The surface we are covering is largely helical, with exposed leucines and isoleucines running between charged and polar side chains. It belongs to our target, region 4 of the bacterial transcription factor sigma-70.

Here is the target: MTSKEYLNQAYRLDKRIKADLEDVENLRALASSVSSPRFDIERVQTSRNHEASFVRSLTKIMDLEAKINDELTLLISLKEQMLEMISELENMDEQMVLRYRYLKNMTWEEIGRELHAGKTTIIRWHEKAIKNAVLPENPIWL

And here is the starting minibinder, two helices joined by a loop: DELQDLFAAFFFVFLSALLLLYDILFNVFDDDDDDGDSSSDTIETLRRFIRFFRGFLRVFRRFLRRVERRERRRRRRR

In silico complex, binder last:
């Protein structure tokens, strides 16, 4: 287990949360569409199937929302631990590169603009930062 | 009718709450604002909201199970 692997966990979890949020939005939009067609097919036998389908859709949404809630709890705890790890670095450039990269999910180019340094310099600072970083005693491992 | 009420609660409470929590979480760790104690209080408040929301999701899930059981009884009856 490396410091880079540990720090990358936040980025991967963030991407998963974003994807899960999009899935909730898509399922919600589909559930709204089912409600609209109910007006058109109210006089049709399938209205009971519509209600069962709507309830199943809500159940899927609720399960995803519970998952997102658990993922948010994990992300907070992970980012808190990461910030403590990063704050122990003595070199400020190394700290800022790790913060921008792993807490703010910035690209090398974006970090270079913020720190007024070339991409090559940012990558070199990142390499030094990873070497100097000390994993927390009880690292959160997803 | 019941489905409409359920959908309104879903829209107004659940998705909006998750989007807000996610947004707050990102702003908390976007530390350009240097109110150190403010950030710590915000994280604690965020954890309370997440815990409260998880409990609320549990209650609503039980409600959905009651609705599902009612539909199963209707189907068995014919």
């Amino acid at each position: 287990m490396t410091s880079k692997e540990y720090l990358n966990q936040a980025y991967r979890l963030d991407k998963r949360i974003k994807a899960d949020l999009e899935d909730v939005e898509n399922l919600r939009a589909l559930a709204s569409s089912v409600s609209s067609p109910r007006f058109d097919i109210e006089r049709v036998q399938t209205s009971r199937n519509h209600e069962a389908s709507f309830v199943r859709s809500l159940t899927k949404i609720m399960d995803l929302e519970a998952k997102i809630n658990d993922e948010l709890t994990l992300l907070i705890s992970l980012k808190e631990q990461m910030l403590e790890m990063i704050s122990e670095l003595e070199n400020m450039d190394e700290q800022m590169v790790l913060r921008y990269r792993y807490l703010k999910n910035m690209t090398w180019e974006e970090i270079g603009r913020e720190l007024h340094a070339g991409k090559t310099t940012i990558i070199r600072w990142h390499e030094k930062a990873i070497k100097n970083a000390v994993l927390p005693e009880n690292p959160i491992w997803l | 009718d019941e489905l409409q009420d359920l959908f309104a609660a879903f829209f107004f409470v659940f998705l909006s709450a998750l989007l807000l929590l996610y947004d707050i979480l990102f702003n908390v760790f976007d530390d350009d604002d240097d109110d150190g104690d403010s950030s710590s209080d915000t994280i604690e408040t965020l954890r309370r909201f997440i815990r409260f929301f998880r409990g609320f999701l549990r209650v609503f899930r039980r409600f959905l199970r009651r609705v599902e059981r009612r539909e199963r009884r209707r189907r068995r009856r014919r």

Every structure and every change in binding you will see is a prediction, not a measurement. Substitutions are always in the binder, and I will say when a residue is the target's.

## Variant 1

Leu3Glu, Phe10Gln and Leu25Tyr are predicted to destabilize the complex greatly. In the starting design, Leu3 rests on target Phe54 and Leu25 on target Leu75 and Ile76, while Phe10 has no steady partner. The variant has no reliable pose, so we cannot tell which substitution matters.

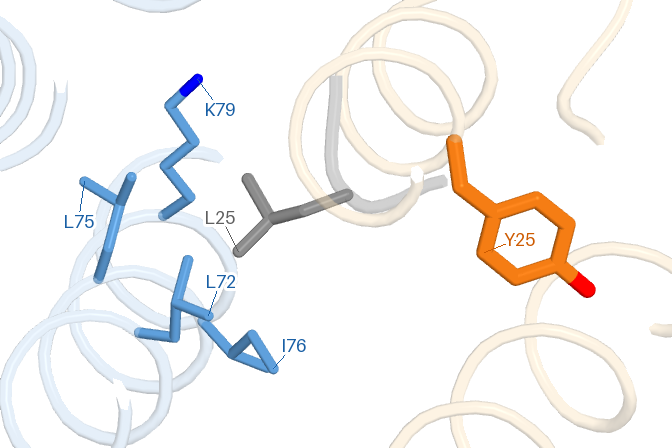
Leu25Tyr, overlaid on the earlier design's pose, near target Leu72, Leu75, Ile76 and Lys79, with the old side chain gray, the new one orange and target residues blue. Each close-up shows one of several predicted models, with close polar atoms joined by dashes; a bond that most other predictions lack is treated as absent in the text.

## Variant 2

With Leu18Ala, Arg47Phe and Arg54Ser, predicted affinity falls far below the starting design's. Leu18 packs against target Glu65 and Ile68. Arg47 bonds to target Ser77 and Glu80, and Arg54 pairs with target Asp70. The replacements cannot form salt bridges and alanine offers less packing, but without a dependable pose these are only possible causes.

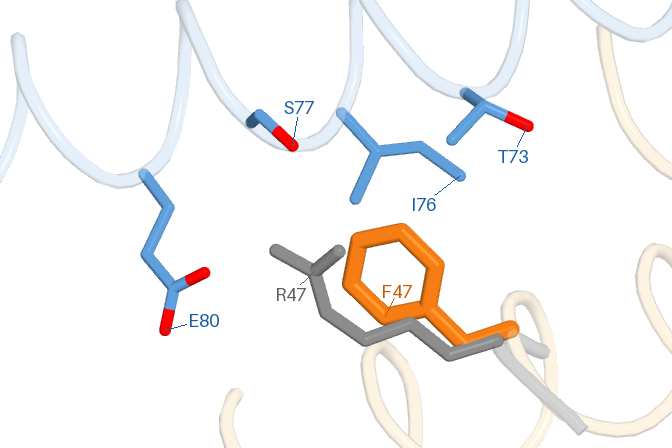
Arg47Phe with target Thr73, Ile76, Ser77 and Glu80.

## Variant 3

Phe26His, Asp30Ala, Leu57Val and Arg61Glu give a much looser predicted grip. Originally, Phe26 only grazes the target, Leu57 lies on target Met62, Glu65 and Ala66, and Asp30 and Arg61 form salt bridges with target Lys104 and Asp63. Glutamate at 61 could repel its former partner, though again no trustworthy pose emerges.

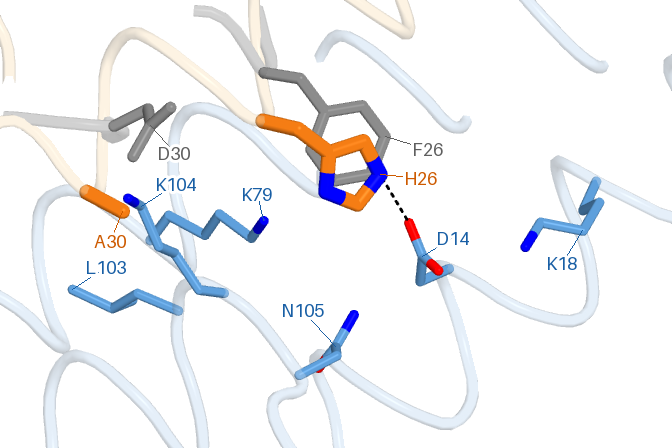
Phe26His and Asp30Ala with target residues including Asp14, Lys79, Lys104 and Asn105.

## Variant 4

Phe14Leu is predicted to stabilize the complex. The phenylalanine packs against target Met62 and Glu65, whereas leucine hardly reaches them. Elsewhere, Leu25 gains target Leu72 and Phe53 gains target Asn69, so perhaps the smaller side chain lets both helices settle more closely. We carry this forward as the best design so far.

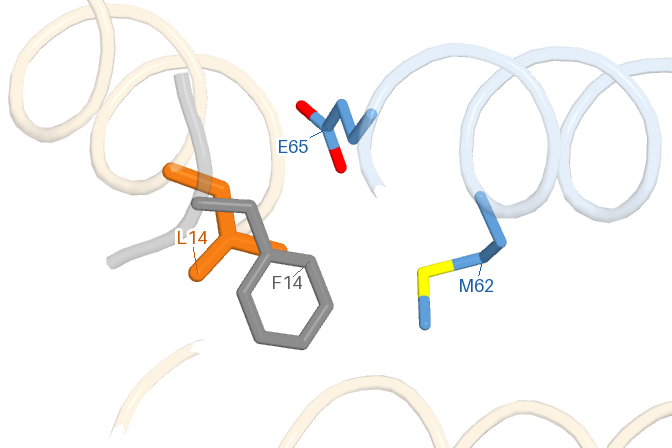
Phe14Leu with target Met62 and Glu65.

## Variant 5

Leu25Phe brings a steep decline in predicted affinity from the best design so far. Leucine nestles against target Leu72, Leu75 and Ile76, and with phenylalanine the model cannot place the binder convincingly. Both are hydrophobic, so oiliness alone is apparently not enough here.

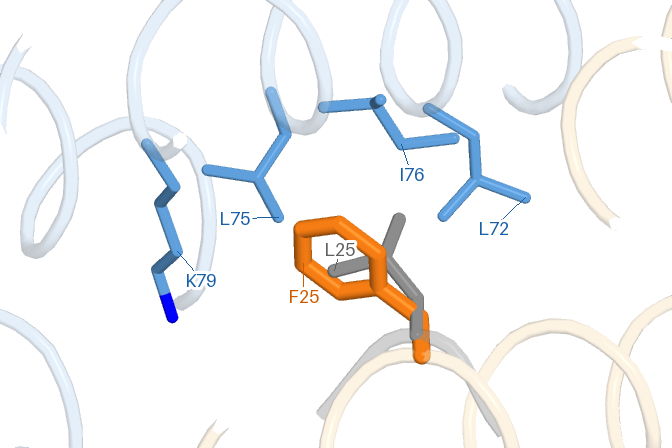
Leu25Phe with target Leu72, Leu75, Ile76 and Lys79.

## Variant 6

The modelled grip with Phe7Gln, Asp30Met and Leu64Met is far looser. Gln7 keeps target Phe54 but loses target Leu58, which Met64 also only brushes. Met30 packs on target Tyr100 and Lys104, giving up aspartate's hydrogen bonds to the latter, and Leu25 slips off target Leu72. Both the lost packing and the lost bonds may contribute.

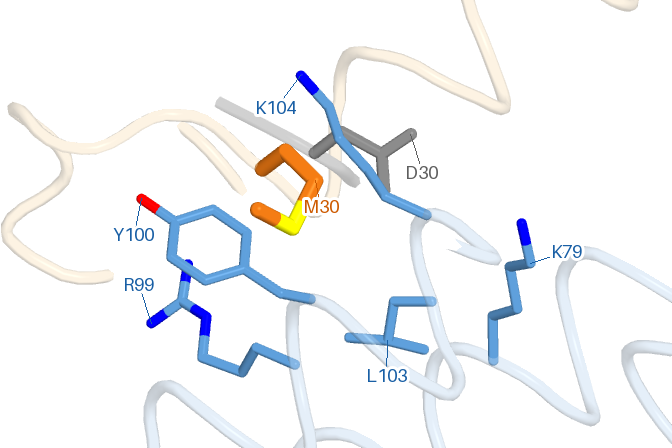
Asp30Met with target residues including Arg99, Tyr100 and Lys104.

## Variant 7

Gln4Ile, Leu18Lys and Ile50Asn destabilize the predicted complex. Ile4 adds target Glu51 to its contact with target Phe54, and Lys18 forms a salt bridge with target Glu65. But Asn50 gives up isoleucine's packing on target Leu72, and helix 1 rearranges its contacts, Phe7 losing its partners as Ala8 takes them over. Polar groups beside the target's leucines and isoleucines may cost more than a salt bridge returns.

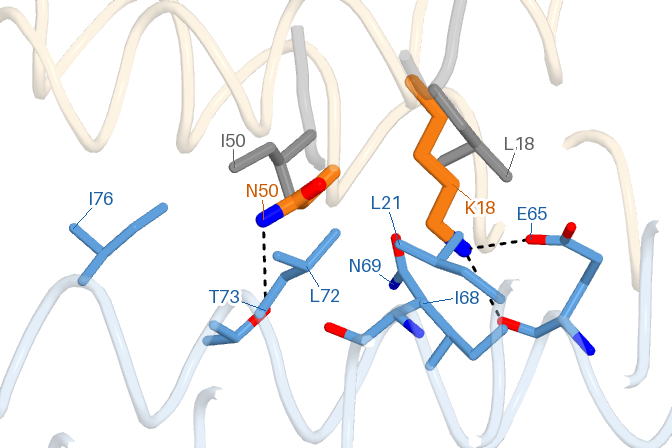
Leu18Lys and Ile50Asn with target residues including Glu65, Ile68, Asn69 and Leu72.

## Variant 8

For Phe53Ile, Phe60Trp and Arg61His, computed affinity declines. Ile53 scarcely reaches target Asn69, where phenylalanine packs. Trp60 stays on target Met62, and His61 moves there, abandoning arginine's salt bridge with target Asp63. Leu25 and Leu57 also lose packing, so no single cause stands out.

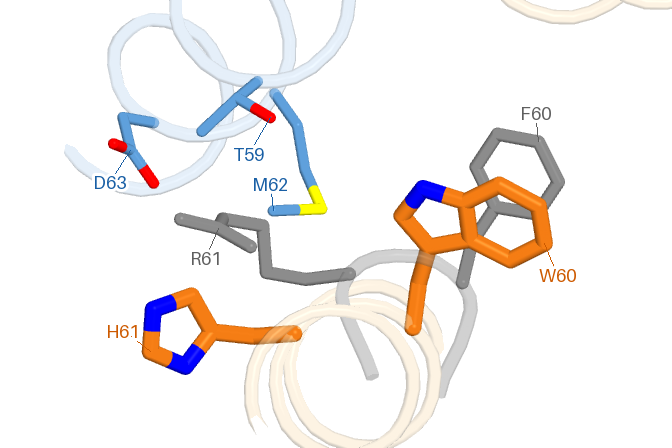
Arg61His and Phe60Trp with target Thr59, Met62 and Asp63.

## Variant 9

Phe12Leu, Phe26Tyr and Arg75Ile leave the predicted grip about as tight as before. Leu12 still packs on target Arg28, the new hydroxyl of Tyr26 bonds to target Asn105, and Ile75 removes a positive charge near target Arg56. Asp31 gains a backbone bond to target Arg99, while Phe53 leaves target Asn69. These changes may offset one another, and we keep none.

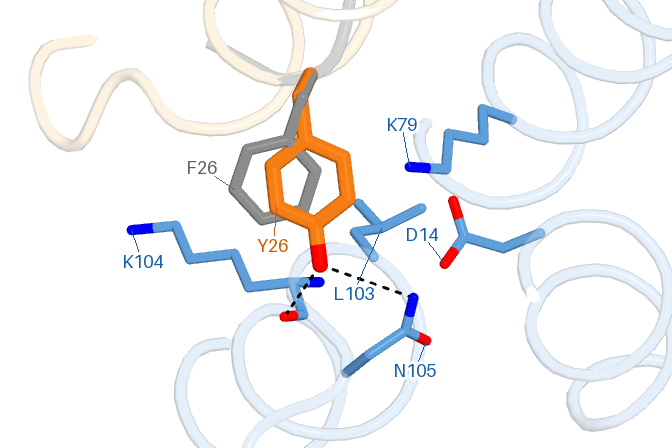
Phe26Tyr with target residues including Asp14, Lys104 and Asn105.

## Variant 10

Phe53Leu is computed to destabilize the complex. Like isoleucine earlier, leucine makes only glancing contact with target Asn69. Arg54 loses its packing there too, and Leu25 leaves target Leu72. Since variant 9 tolerates losing the Phe53 contact itself, the ring may matter more for how it seats its neighbors.

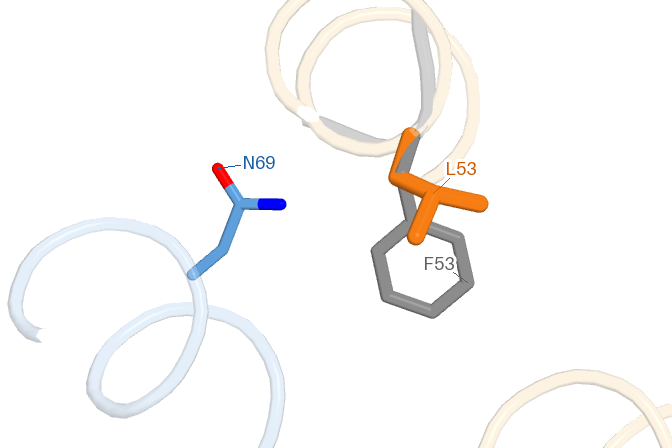
Phe53Leu with target Asn69.

## Variant 11

Arg78Gln shows essentially no departure in predicted affinity. The binder's terminal arginine has no steady partner, and glutamine finds a hydrogen bond to target Arg48. A bond at an exposed chain end is probably worth little, and the variant is set aside.

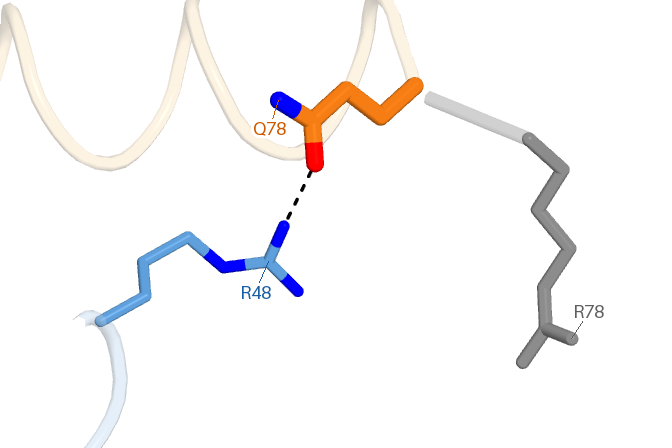
Arg78Gln with target Arg48.

## Variant 12

With Asp1Asn, Asp30Glu and Ser39Arg, the predicted grip tightens. Position 1 stays away from the target. Glu30 retains a backbone hydrogen bond and packing with target Lys104, though not aspartate's bond to that residue's backbone. Arg39 reaches target Leu83, where serine touches nothing steadily, but also approaches the like charge of target Arg99. The added packing may help, though we cannot assign credit. All three join the best design so far.

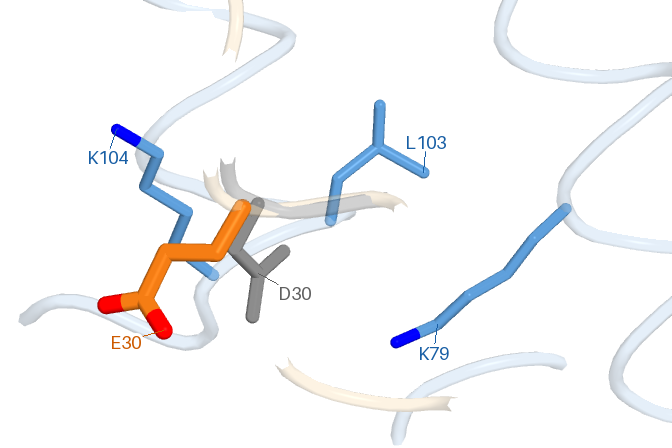
Asp30Glu with target Lys79, Leu103 and Lys104.

## Variant 13

Leu15Ser, Leu25Phe and Arg75Ala strongly destabilize the modelled complex. Ser15 trades packing on target Val24 and Glu25 for hydrogen bonds to target Glu65. Phe25 exchanges target Leu72 for target Lys79, Asp32 loses its salt bridge to target Arg99, and position 75 remains uninvolved. Given variant 5, I suspect the phenylalanine.

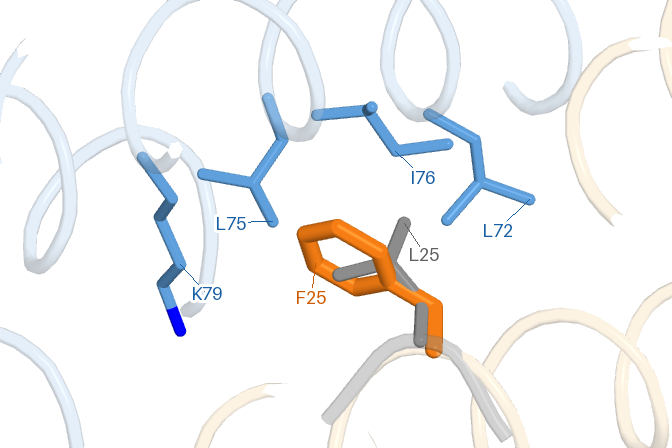
Leu25Phe with target Leu72, Leu75, Ile76 and Lys79.

## Variant 14

Glu71Lys leaves expected affinity about where it was. The charge reversal turns a repulsion with target Glu51 into a salt bridge, while Glu68 loses contact with target Val55. That loss may cancel the gain, or water may screen so peripheral a pair. Glu71 stays.

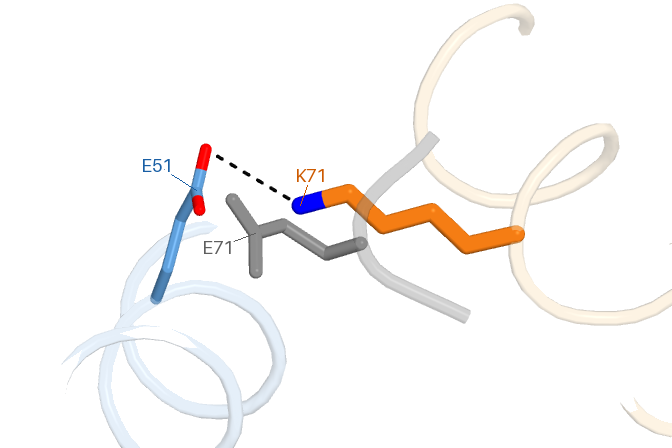
Glu71Lys with target Glu51, the old binder overlaid on the new pose.

## Variant 15

Leu25Phe, alone on the updated design, makes the predicted grip far looser. Leucine's fit against target Leu72, Leu75 and Ile76 again gives way to an unreliable pose. That strengthens our suspicion about variant 13.

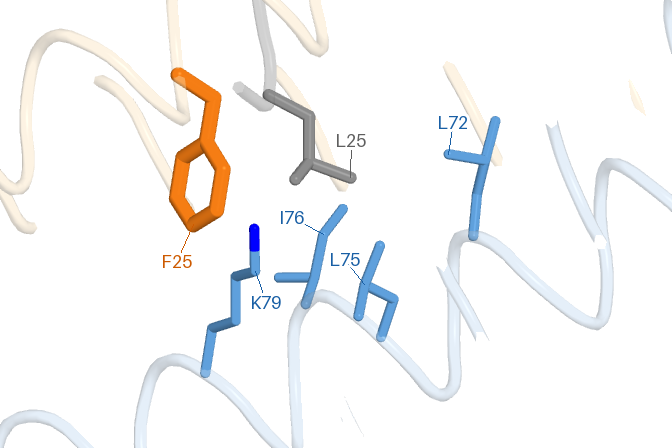
Leu25Phe with target Leu72, Leu75, Ile76 and Lys79.

## Variant 16

Gln4Leu, Leu15Ser, Ile50Leu and Arg78Gln stabilize the predicted complex. Leu4 covers target Glu51 as well as Phe54. Ser15 swaps its packing for hydrogen bonds to target Arg28 and Glu65. Leu50 keeps the backbone bond to target Asn69 and the packing on target Leu72, and now also packs against that asparagine and target Thr73. Gln78 has no steady partner.

Helix 1 seems to reseat: Phe7 yields target Phe54 and Leu58 to Ala8 and Phe12, and Leu18 gains target Leu72. Broader packing could explain the gain, but it belongs to the set, which becomes the best design so far.

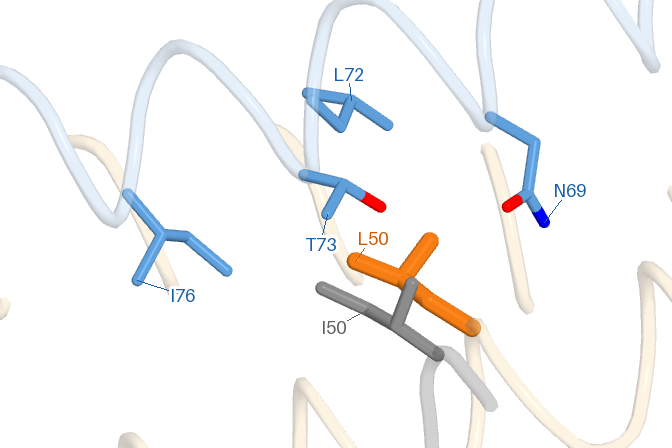
Ile50Leu with target Asn69, Leu72, Thr73 and Ile76.

## Variant 17

With Ile43Val, Arg54Ala and Arg70Lys, predicted affinity hardly moves. Val43 largely withdraws from target Glu80, Ala54 gives up packing on target Asn69 and the salt bridge to target Asp70, and Lys70 loses a faint touch on target Glu51. Leu4 picks up target Val55. The lost contacts appear dispensable here, but we do not adopt the variant.

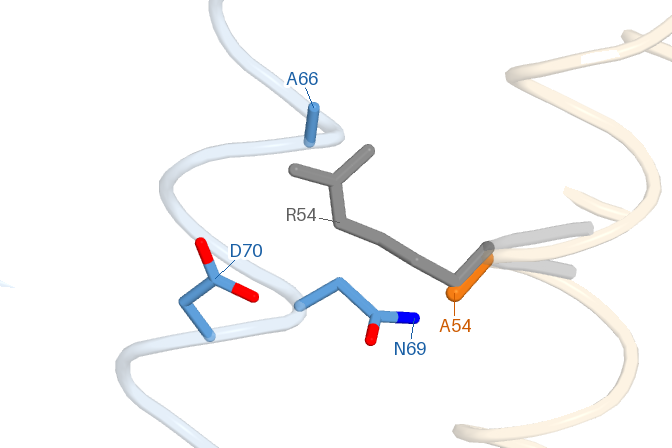
Arg54Ala with target Ala66, Asn69 and Asp70.

## Variant 18

Arg54Ala by itself gives a modelled grip no tighter or looser than before. The salt bridge to target Asp70 disappears again, and Leu4 again gains target Val55. So this ion pair probably contributes little, or is easily compensated. We retain the arginine.

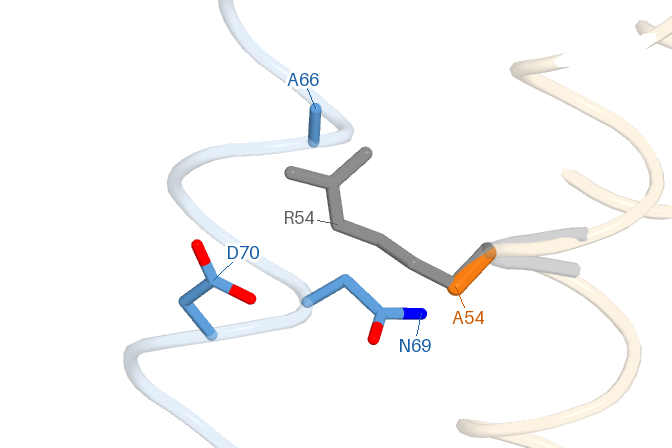
Arg54Ala with target Ala66, Asn69 and Asp70.

## Variant 19

Phe11Ala, Leu25Tyr and Arg61Ala leave the predicted stability of the complex roughly unchanged. Ala11 surrenders most of the packing on target Leu58, Ile61 and Met62, and Ala61 loses the salt bridge to target Asp63. Tyr25 keeps target Leu75 and Ile76, adds target Leu72, and both packs on and hydrogen-bonds to target Lys79. Elsewhere, helix 2 gains contacts and helix 1 loses some.

So a ring can fit at 25. The hydrogen bond, unavailable to phenylalanine, may help, but variant 1 also has tyrosine, so the surrounding sequence probably matters too. These substitutions are not kept.

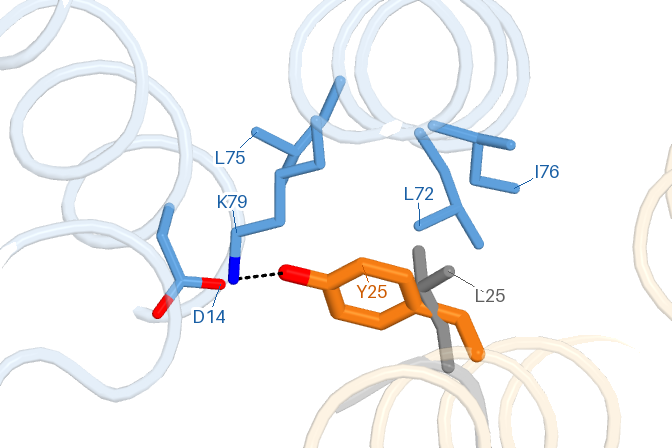
Leu25Tyr with target residues including Leu72, Leu75, Ile76 and Lys79.

## What this surface asks for

The best design overall is variant 16, which includes the substitutions from variants 4 and 12. It is predicted to bind far better than the start, with a confidently modelled interface.

Here is its sequence: NELLDLFAAFFFVLSSALLLLYDILFNVFEDDDDDGDSRSDTIETLRRFLRFFRGFLRVFRRFLRRVERRERRRRRRQ

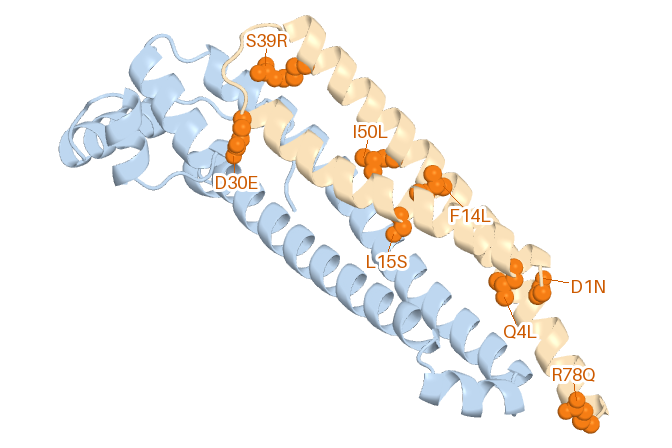
The whole final complex, with the target pale blue, the binder pale orange and side chains that differ from the start as orange spheres.

The predictions favor a hydrophobic middle, with binder Leu18, Tyr22, Leu25 and Leu50 covering the target's stretch from Ile68 to Ile76. Toward one end, binder Leu4, Phe11, Phe12, Leu57, Phe60 and Leu64 cover target Phe54, Leu58 and Met62. In single substitutions, leucine is preferred to phenylalanine at binder positions 14 and 25, and the reverse holds at 53.

Polar partners complete the modelled interface: binder Ser15 with target Arg28 and Glu65, binder Arg47 with target Ser77 and Glu80, and acidic binder residues 30 and 32 with target Lys104. None is tested alone, so their individual worth is uncertain.

The predictions argue against phenylalanine at binder position 25, aliphatic replacements at 53 and, less firmly, polar side chains at 18 and 50. Adding a peripheral bond at 71 or 78, or removing the salt bridge at 54, changes little. What they favor most is a close fit along the target's hydrophobic stripe.